# Fitting a nanobody to a ribonuclease P protein

How do you grip a surface that mixes oily side chains with polar and positively charged ones? Covering the oily parts usually pays, but stripping water from their neighbours is costly unless the binder offers them new partners. That is the problem posed by this site on the ribonuclease P protein component from Candidatus Borkfalkia. All structures here, and all judgments of whether an edit helps or hurts binding, are computed rather than measured.

Target sequence: MYTRLKKNNEFQRLFTRGKKCFSPALIILYMPSDRMRLGVCVSKKHGKSVRRNRIKRLLREAFRRECPLFPRGYSVILIPKQAEEYSLSAFEKSLHSAMTREGLLK

Starting nanobody: QVQLVESGGGLVQAGGSLRLSCAASGRTSSIYFMGWFRQAQGKEREFVATIWVDYGMTYYTNSVKGRFTISRDDATNTVYLQMNSLKPEDTAIYYCAAIRFSKNFNIRDPNNVAYWGQGTQVTVSS

Structure prediction before any mutation:
């Protein structure tokens, strides 16, 4: 279970102190936290409002599925790379790959 | 590569205003933050303000909050710094900066800036 990042200063902490990892579908920012927290960042580069909202839903579902595998609490920002199409499986695989490489698996 | 061209610097009386512009060109798709740093004579280059390019979230150093406003025009790929209520302490060379993500990046750290402009002088007289 995770809560959403909402405040501008929560995002700023990740942008000033967080670590960054690249994966095939995602850029991932993370730092230790007392609870699992998620921010998703989808911009106008990814499409119009309806398409952006779908991408946000896919990112949140991918994170929900991987959330139990984290060894402790982290605040995480997910930024999708620009792509022709977006899928839950691609996001989930990219997130898991980044967690493996960064040592973020239980 | 990315090129950054600043304009709008000059001499102004304390209490006055200036608006700086920075036009970005080249391969800007990897740039996530654009902003301004400044360097006063004899001092290190310091963070002033930055904007998250595609979201418009803004961050400022404490000494300029409420006086400076950073903004961006998506159509022209140009970032602006509106500087109001200028003080002599704001005198510096102002550099446009473009920031790419790195593993341990810090948007306030000049060492994480990927591209710099040439700088524009701002002088505030009393």
């Amino acid at each position: 279970m995770y809560t959403r990042l909402k405040k501008n200063n929560e995002f700023q902490r990740l942008f000033t102190r967080g670590k960054k990892c690249f994966s095939p579908a995602l850029i991932i920012l993370y730092m230790p936290s007392d609870r699992m927290r998620l921010g998703v960042c989808v911009s106008k580069k990814h499409g119009k409002s309806v398409r952006r909202n779908r991408i946000k839903r896919l990112l949140r579902e991918a994170f929900r599925r991987e959330c139990p595998l984290f060894p402790r609490g982290y605040s995480v920002i997910l930024i999708p790379k620009q792509a022709e199409e977006y899928s839950l499986s691609a996001f989930e695989k990219s997130l898991h790959s980044a967690m493996t490489r960064e040592g973020l698996l239980k | 590569q990315v090129q950054l061209v600043e304009s709008g610097g000059g001499l102004v009386q304390a209490g006055g205003s200036l608006r700086l512009s920075c036009a970005a060109s080249g391969r800007t798709s990897s740039i996530y933050f654009m902003g301004w740093f400044r360097q006063a004579q004899g001092k290190e280059r310091e963070f002033v303000a930055t904007i998250w390019v595609d979201y418009g979230m803004t961050y400022y150093t404490n000494s300029v909050k409420g006086r400076f406003t950073i903004s961006r025009d998506d159509a022209t790929n140009t970032v602006y710094l509106q500087m109001n209520s200028l003080k002599p302490e704001d005198t510096a060379i102002y550099y446009c900066a473009a920031i790419r993500f790195s593993k341990n990046f810090n948007i306030r750290d000049p060492n994480n800036v990927a591209y710099w402009g040439q700088g524009t002088q701002v002088t505030v007289s009393s």

Numbering runs sequentially along each chain, without an antibody scheme. Every edit is in the binder, whose recognition loops are CDR1, CDR2 and CDR3. Each variant is compared with the parent sequence, the best design so far.

## D54T

The starting nanobody cannot be placed reliably on the target, so its contacts are unknown. Does replacing its acidic CDR2 residue Asp54 with neutral threonine help?

Prediction: The variant scores below the parent sequence and is dropped. Its placement is also uncertain, leaving no contacts to explain why.

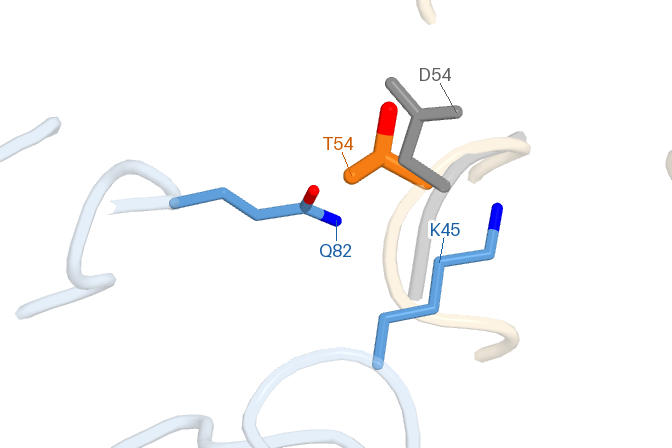
D54T near target Lys45 and Gln82, with the old binder overlaid on the new pose, the old side chain gray, the new one orange and target residues blue. Each close-up shows one of several predicted models, with close polar atoms joined by dashes; a bond that most other predictions lack is treated as absent in the text.

## I31A + D54Y

What about trimming Ile31 in CDR1 to alanine while giving position 54 an aromatic ring?

Prediction: The modelled interaction gets weaker. No dependable binding geometry emerges, and neither edit is kept.

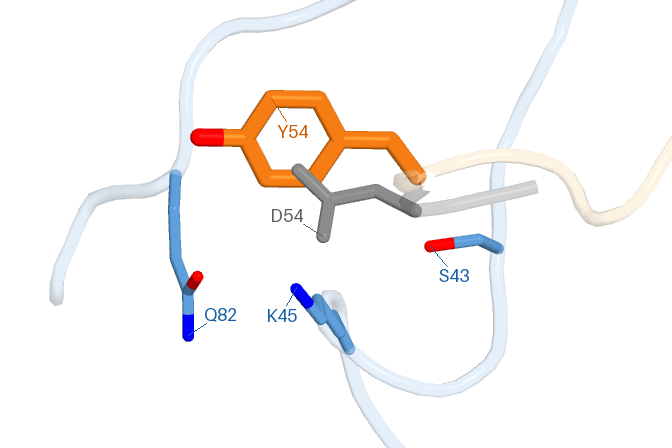
D54Y near target Ser43, Lys45 and Gln82, with the old binder overlaid.

## I31Y + Y32N + N104D

Can shifting CDR1's tyrosine from position 32 to 31, leaving asparagine behind, work alongside a new acid in CDR3?

Prediction: The calculation disfavors the trio, which is discarded. The binder's position remains unresolved.

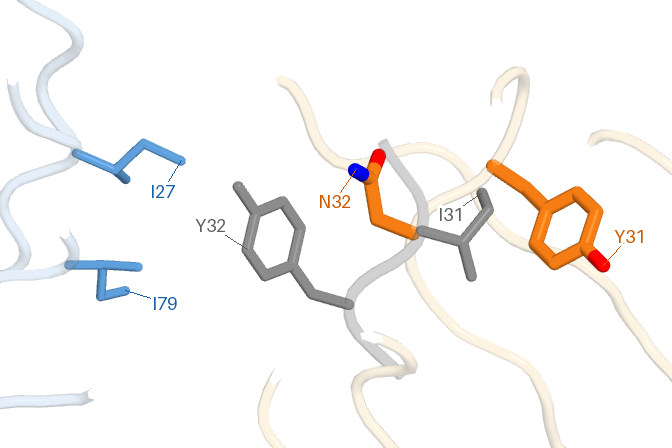
Y32N and I31Y near target Ile27 and Ile79.

## Y32V + F33Y

What if CDR1 loses the ring of Tyr32 and gains a hydroxyl on Phe33?

Prediction: The pair is predicted to diminish binding and is set aside, again without a trustworthy structure to interpret.

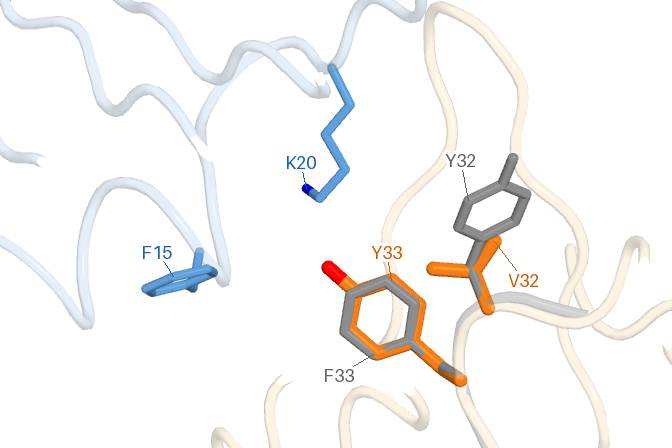
F33Y and Y32V near target Phe15 and Lys20, with the old binder overlaid.

## D54N

Would asparagine, similar in shape to Asp54 but uncharged, suit CDR2?

Prediction: It scores below the parent sequence, so aspartate stays. Together with D54T, this hints that the charge matters, though no reliable contacts confirm it.

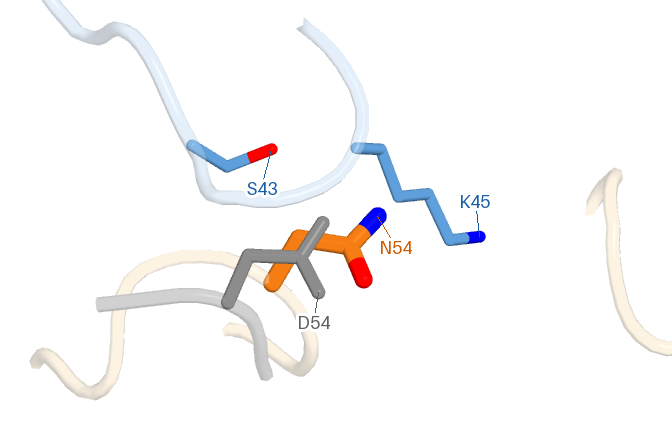
D54N near target Ser43 and Lys45.

## S102W

Does CDR3 benefit from bulky tryptophan in place of little Ser102?

Prediction: The edit is disfavored by the calculation and dropped. Extra hydrophobic area here does not settle the binder's placement.

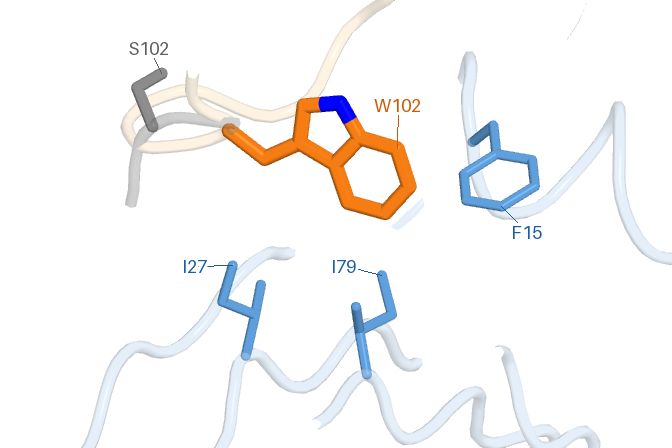
S102W near target Phe15, Ile27 and Ile79, with the old binder overlaid.

## R108E

What happens when Arg108 in CDR3 switches from positive to negative?

Prediction: The reversal is predicted to boost binding, and this variant becomes the parent sequence. The complex now has a credible geometry, with Glu108 hydrogen-bonding to target Gln12 and resting against target Thr16. Glutamate is a good hydrogen-bond acceptor, and removing arginine may also ease repulsion from this basic protein.

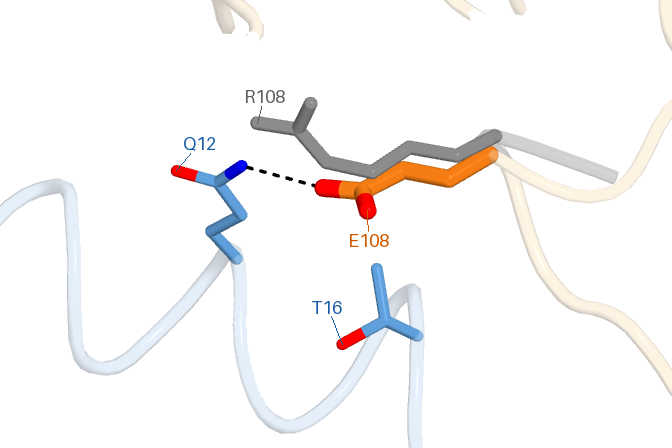
R108E with target Gln12 and Thr16.

## K103E

Lys103 in CDR3 only grazes target Lys20. How does a charge reversal fare here?

Prediction: The modelled interaction weakens, so the edit is not kept. Glu103 finds no lasting partner, suggesting that opposite charge is not enough without suitable geometry.

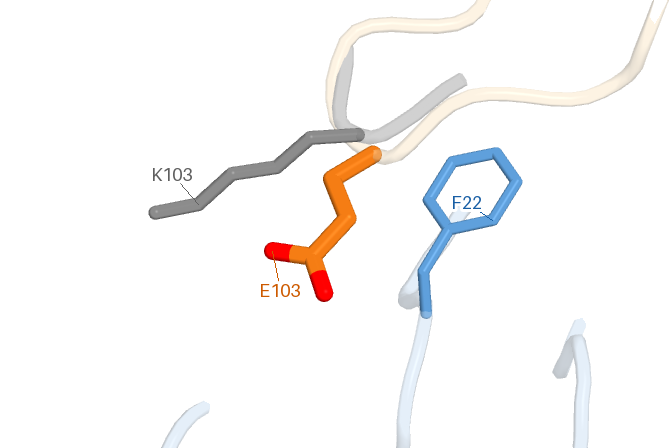
K103E near target Phe22, with the old binder overlaid.

## D54Y + S102Q + K103Y

Binder Asp54 lies against target Lys45 and forms a salt bridge with it, while Ser102 and Lys103 brush target Lys20. Can two tyrosines and a glutamine take their places?

Prediction: The variant scores far below the parent sequence and is discarded. Its placement becomes uncertain again. Losing the salt bridge is a plausible cause, consistent with the earlier replacements of Asp54, but the other edits may contribute.

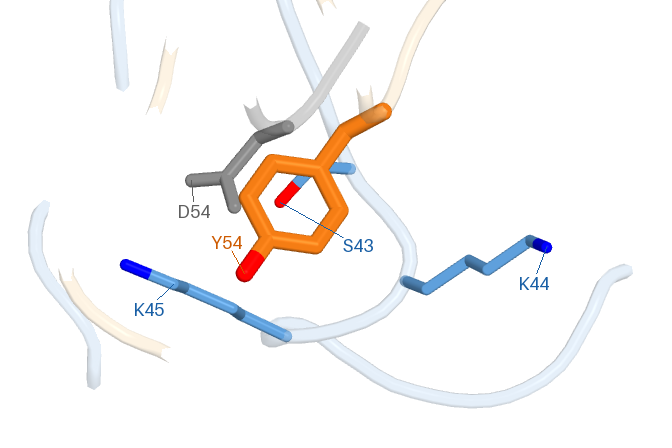
D54Y near target Ser43, Lys44 and Lys45.

## W52M + F105L

Trp52 in CDR2 touches target Phe15, Cys41 and Ile79, and Phe105 in CDR3 touches target Phe15 and Lys20. What if both become slimmer, nonaromatic residues?

Prediction: The modelled interaction gets stronger, and both edits carry forward. Met52 still meets target Phe15, while Leu105 sits against target Lys20 and hydrogen-bonds to it through its own backbone. Binder Tyr55 gains contact with target Ile79, and binder Met57 with target Cys41, although hydrogen bonds to the target backbone at Cys41 and Thr16 disappear. Less bulk may let the loops settle better, but neither edit can be credited alone.

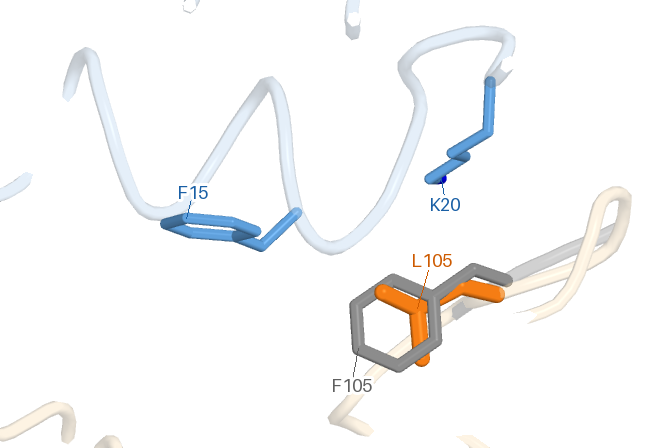
F105L with target Phe15 and Lys20.

## I99L

Ile99 in CDR3 has no persistent contact with the target. Does switching to its isomer, leucine, matter?

Prediction: The calculation favors leucine, which is kept. It makes no stable contact either, so the interface does not explain the gain.

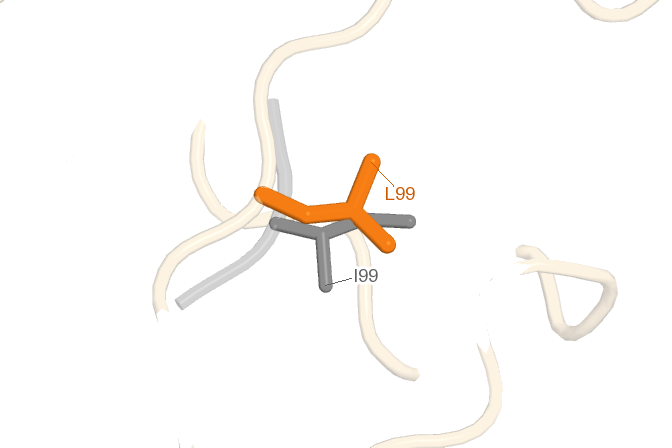
I99L, with no target residue close enough to draw.

## M57R + K103E + N112A

Met57 in CDR2 touches target Cys41. In CDR3, Lys103 now leans on target Phe22, and Asn112 has no regular partner. How do arginine, glutamate and alanine compare?

Prediction: The variant scores above the parent sequence and replaces it. Arg57 reaches target Phe11 as well as Cys41, Glu103 skims target Lys20 and Phe22, and binder Asn106 regains its hydrogen bond to the backbone of target Thr16. Arginine's reach may help, but its effect is not isolated. K103E, disfavored alone in an earlier background, could simply be a passenger.

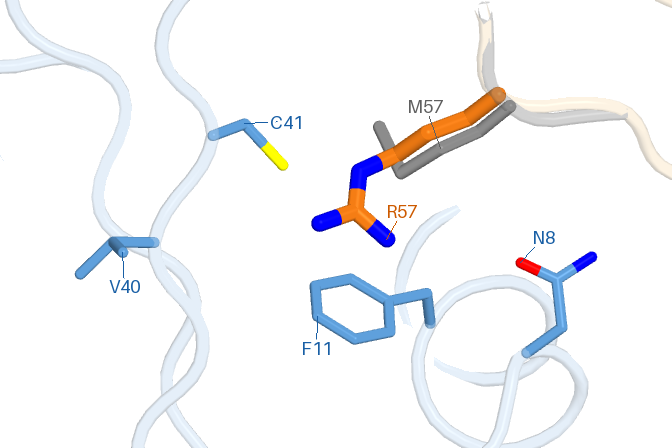
M57R with target Asn8, Phe11, Val40 and Cys41.

## L105Y

Binder Leu105 holds target Lys20 through packing and a backbone hydrogen bond. Would tyrosine serve as well?

Prediction: The edit is predicted to diminish binding sharply, so leucine stays. Both contacts survive and cannot explain the drop. The larger ring may crowd the loop, or its hydroxyl may be poorly accommodated.

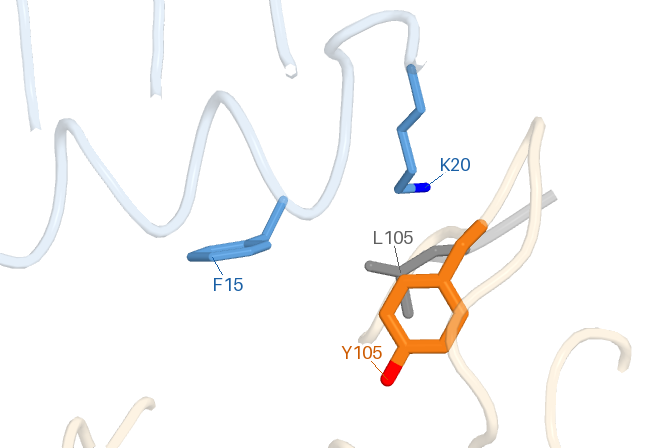
L105Y with target Phe15 and Lys20.

## N104R + A114D

Neither Asn104 nor Ala114 in CDR3 consistently touches the target. What does giving them opposite charges do?

Prediction: The pair is predicted to boost binding and joins the parent sequence. Neither new residue engages the target steadily, but binder Glu103 now rests on target Phe22, suggesting an indirect effect on loop shape.

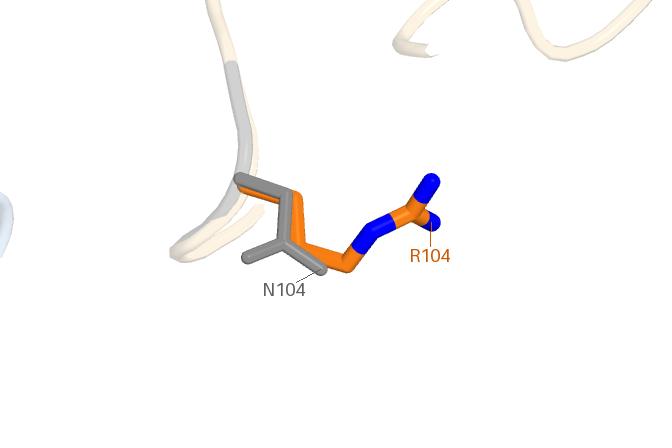
N104R, with no target residue close enough to draw.

## L105W + E108V

Binder Leu105 contacts target Lys20, while Glu108 bonds to target Gln12 and touches target Thr16. Do tryptophan and valine suit these spots?

Prediction: The modelled interaction gets much weaker, and both edits are dropped. Trp105 adds contacts with target Phe15 and Leu29, and Arg57 bonds to target Asn8, but Val108 cannot keep glutamate's hydrogen bond. Binder Tyr59, Tyr60 and Phe101 also lose contacts with target Phe11, Gln12 and Phe15, respectively. Local gains seem to come at the expense of the wider fit.

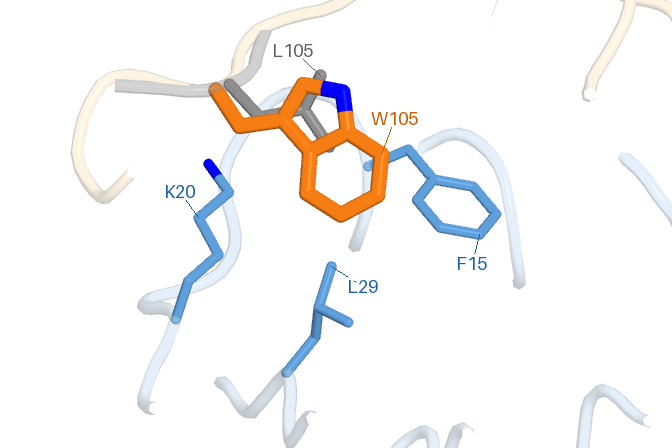
L105W with target Phe15, Lys20 and Leu29.

## Y55D + E103M

Tyr55 in CDR2 covers target Cys41, Val42, Ser43 and Ile79, and Glu103 meets target Phe22. What if the first turns acidic and the second hydrophobic?

Prediction: The calculation strongly disfavors the pair, leaving the parent sequence unchanged. Asp55 scarcely reaches target Cys41, and neighbouring Asp54 loses its hold on target Lys44 and Lys45. New contacts, including Met103 with target Lys20, do not compensate. The tyrosine probably braces CDR2, although E103M may share the blame.

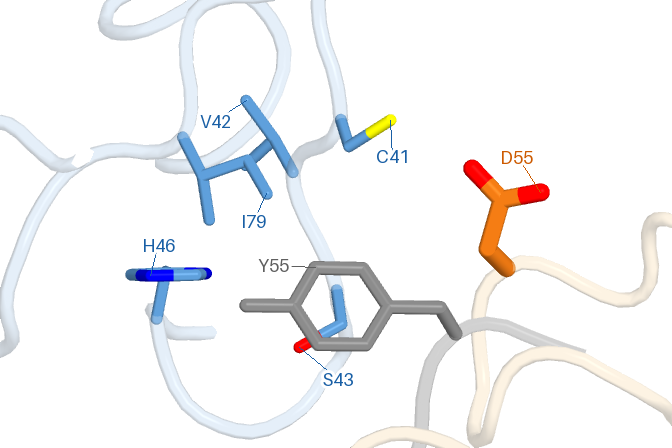
Y55D with target Cys41, Val42, Ser43, His46 and Ile79.

## R57Y + T58H

In CDR2, Arg57 spans target Phe11 and Cys41, and the backbone of Thr58 bonds to target Asn8. How do rings fare at both positions?

Prediction: The variant scores below the parent sequence and is not kept. His58 preserves the backbone bond, but Tyr57 touches only target Cys41. Losing contact with target Phe11 may account for the decline.

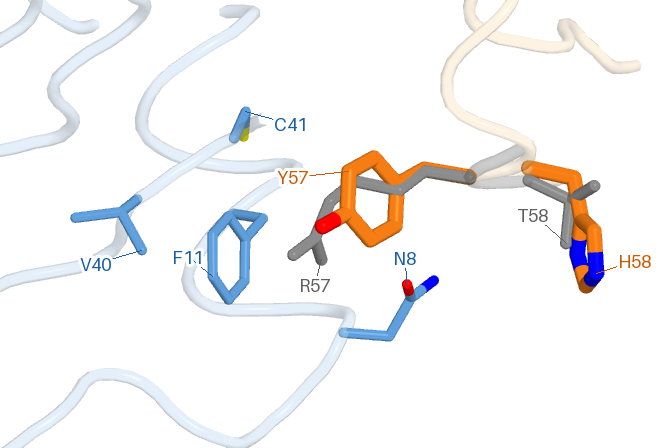
R57Y and T58H with target Asn8, Phe11, Val40 and Cys41.

## Y59S

Tyr59 in CDR2 lies along a target helix, touching Asn8, Phe11, Gln12 and Phe15. What does serine do in its place?

Prediction: The modelled interaction gets weaker, so tyrosine stays. Ser59 reaches only target Gln12, and CDR3 loses a contact with target Phe15 and a hydrogen bond to target Thr16. New bonds from binder Arg57 and Thr58 to target Asn8 apparently cannot replace the ring's broad coverage.

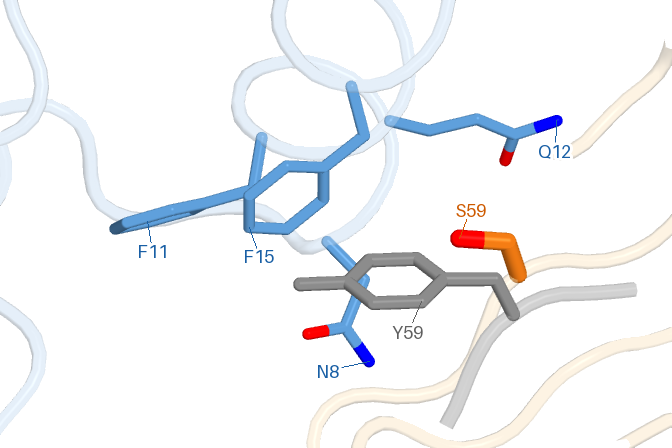
Y59S with target Asn8, Phe11, Gln12 and Phe15.

## The resulting design

The best design carries W52M + M57R + I99L + K103E + N104R + F105L + R108E + N112A + A114D. It scores far above the starting nanobody, and its interface is predicted with confidence.

Final sequence: QVQLVESGGGLVQAGGSLRLSCAASGRTSSIYFMGWFRQAQGKEREFVATIMVDYGRTYYTNSVKGRFTISRDDATNTVYLQMNSLKPEDTAIYYCAALRFSERLNIEDPNAVDYWGQGTQVTVSS

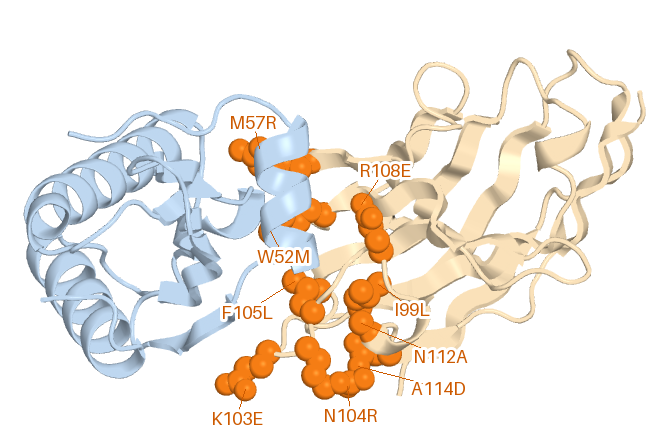
The whole final complex, with the target pale blue, the binder pale orange and side chains that differ from the start as orange spheres.

## What this target wants

The predictions favor aromatic coverage of the target's hydrophobic patch. Binder Tyr55 covers target Cys41 and Ile79, Tyr59 follows the helix, and Phe101 spans target Phe15, Lys20, Phe22, Ile27, Leu29 and Ile79. Binder Phe33, Met52 and Ile107 also gather around target Phe15, while the long Arg57 reaches target Phe11. Positions 33, 101 and 107 were never tested alone, so their roles rest on the modelled structure.

Around this core, the calculations favor acids with specific partners: binder Asp54 with target Lys45, and Glu108 with target Gln12. The untested framework residue Asp74 adds a salt bridge to target Lys44. Backbone hydrogen bonds from binder positions 54, 58, 60, 105 and 107 complete the fit.

Position 105 scores best with a modest aliphatic side chain, leucine. The predictions argue against putting a large ring there, removing the charge at 54, or shrinking the tyrosines at 55 and 59.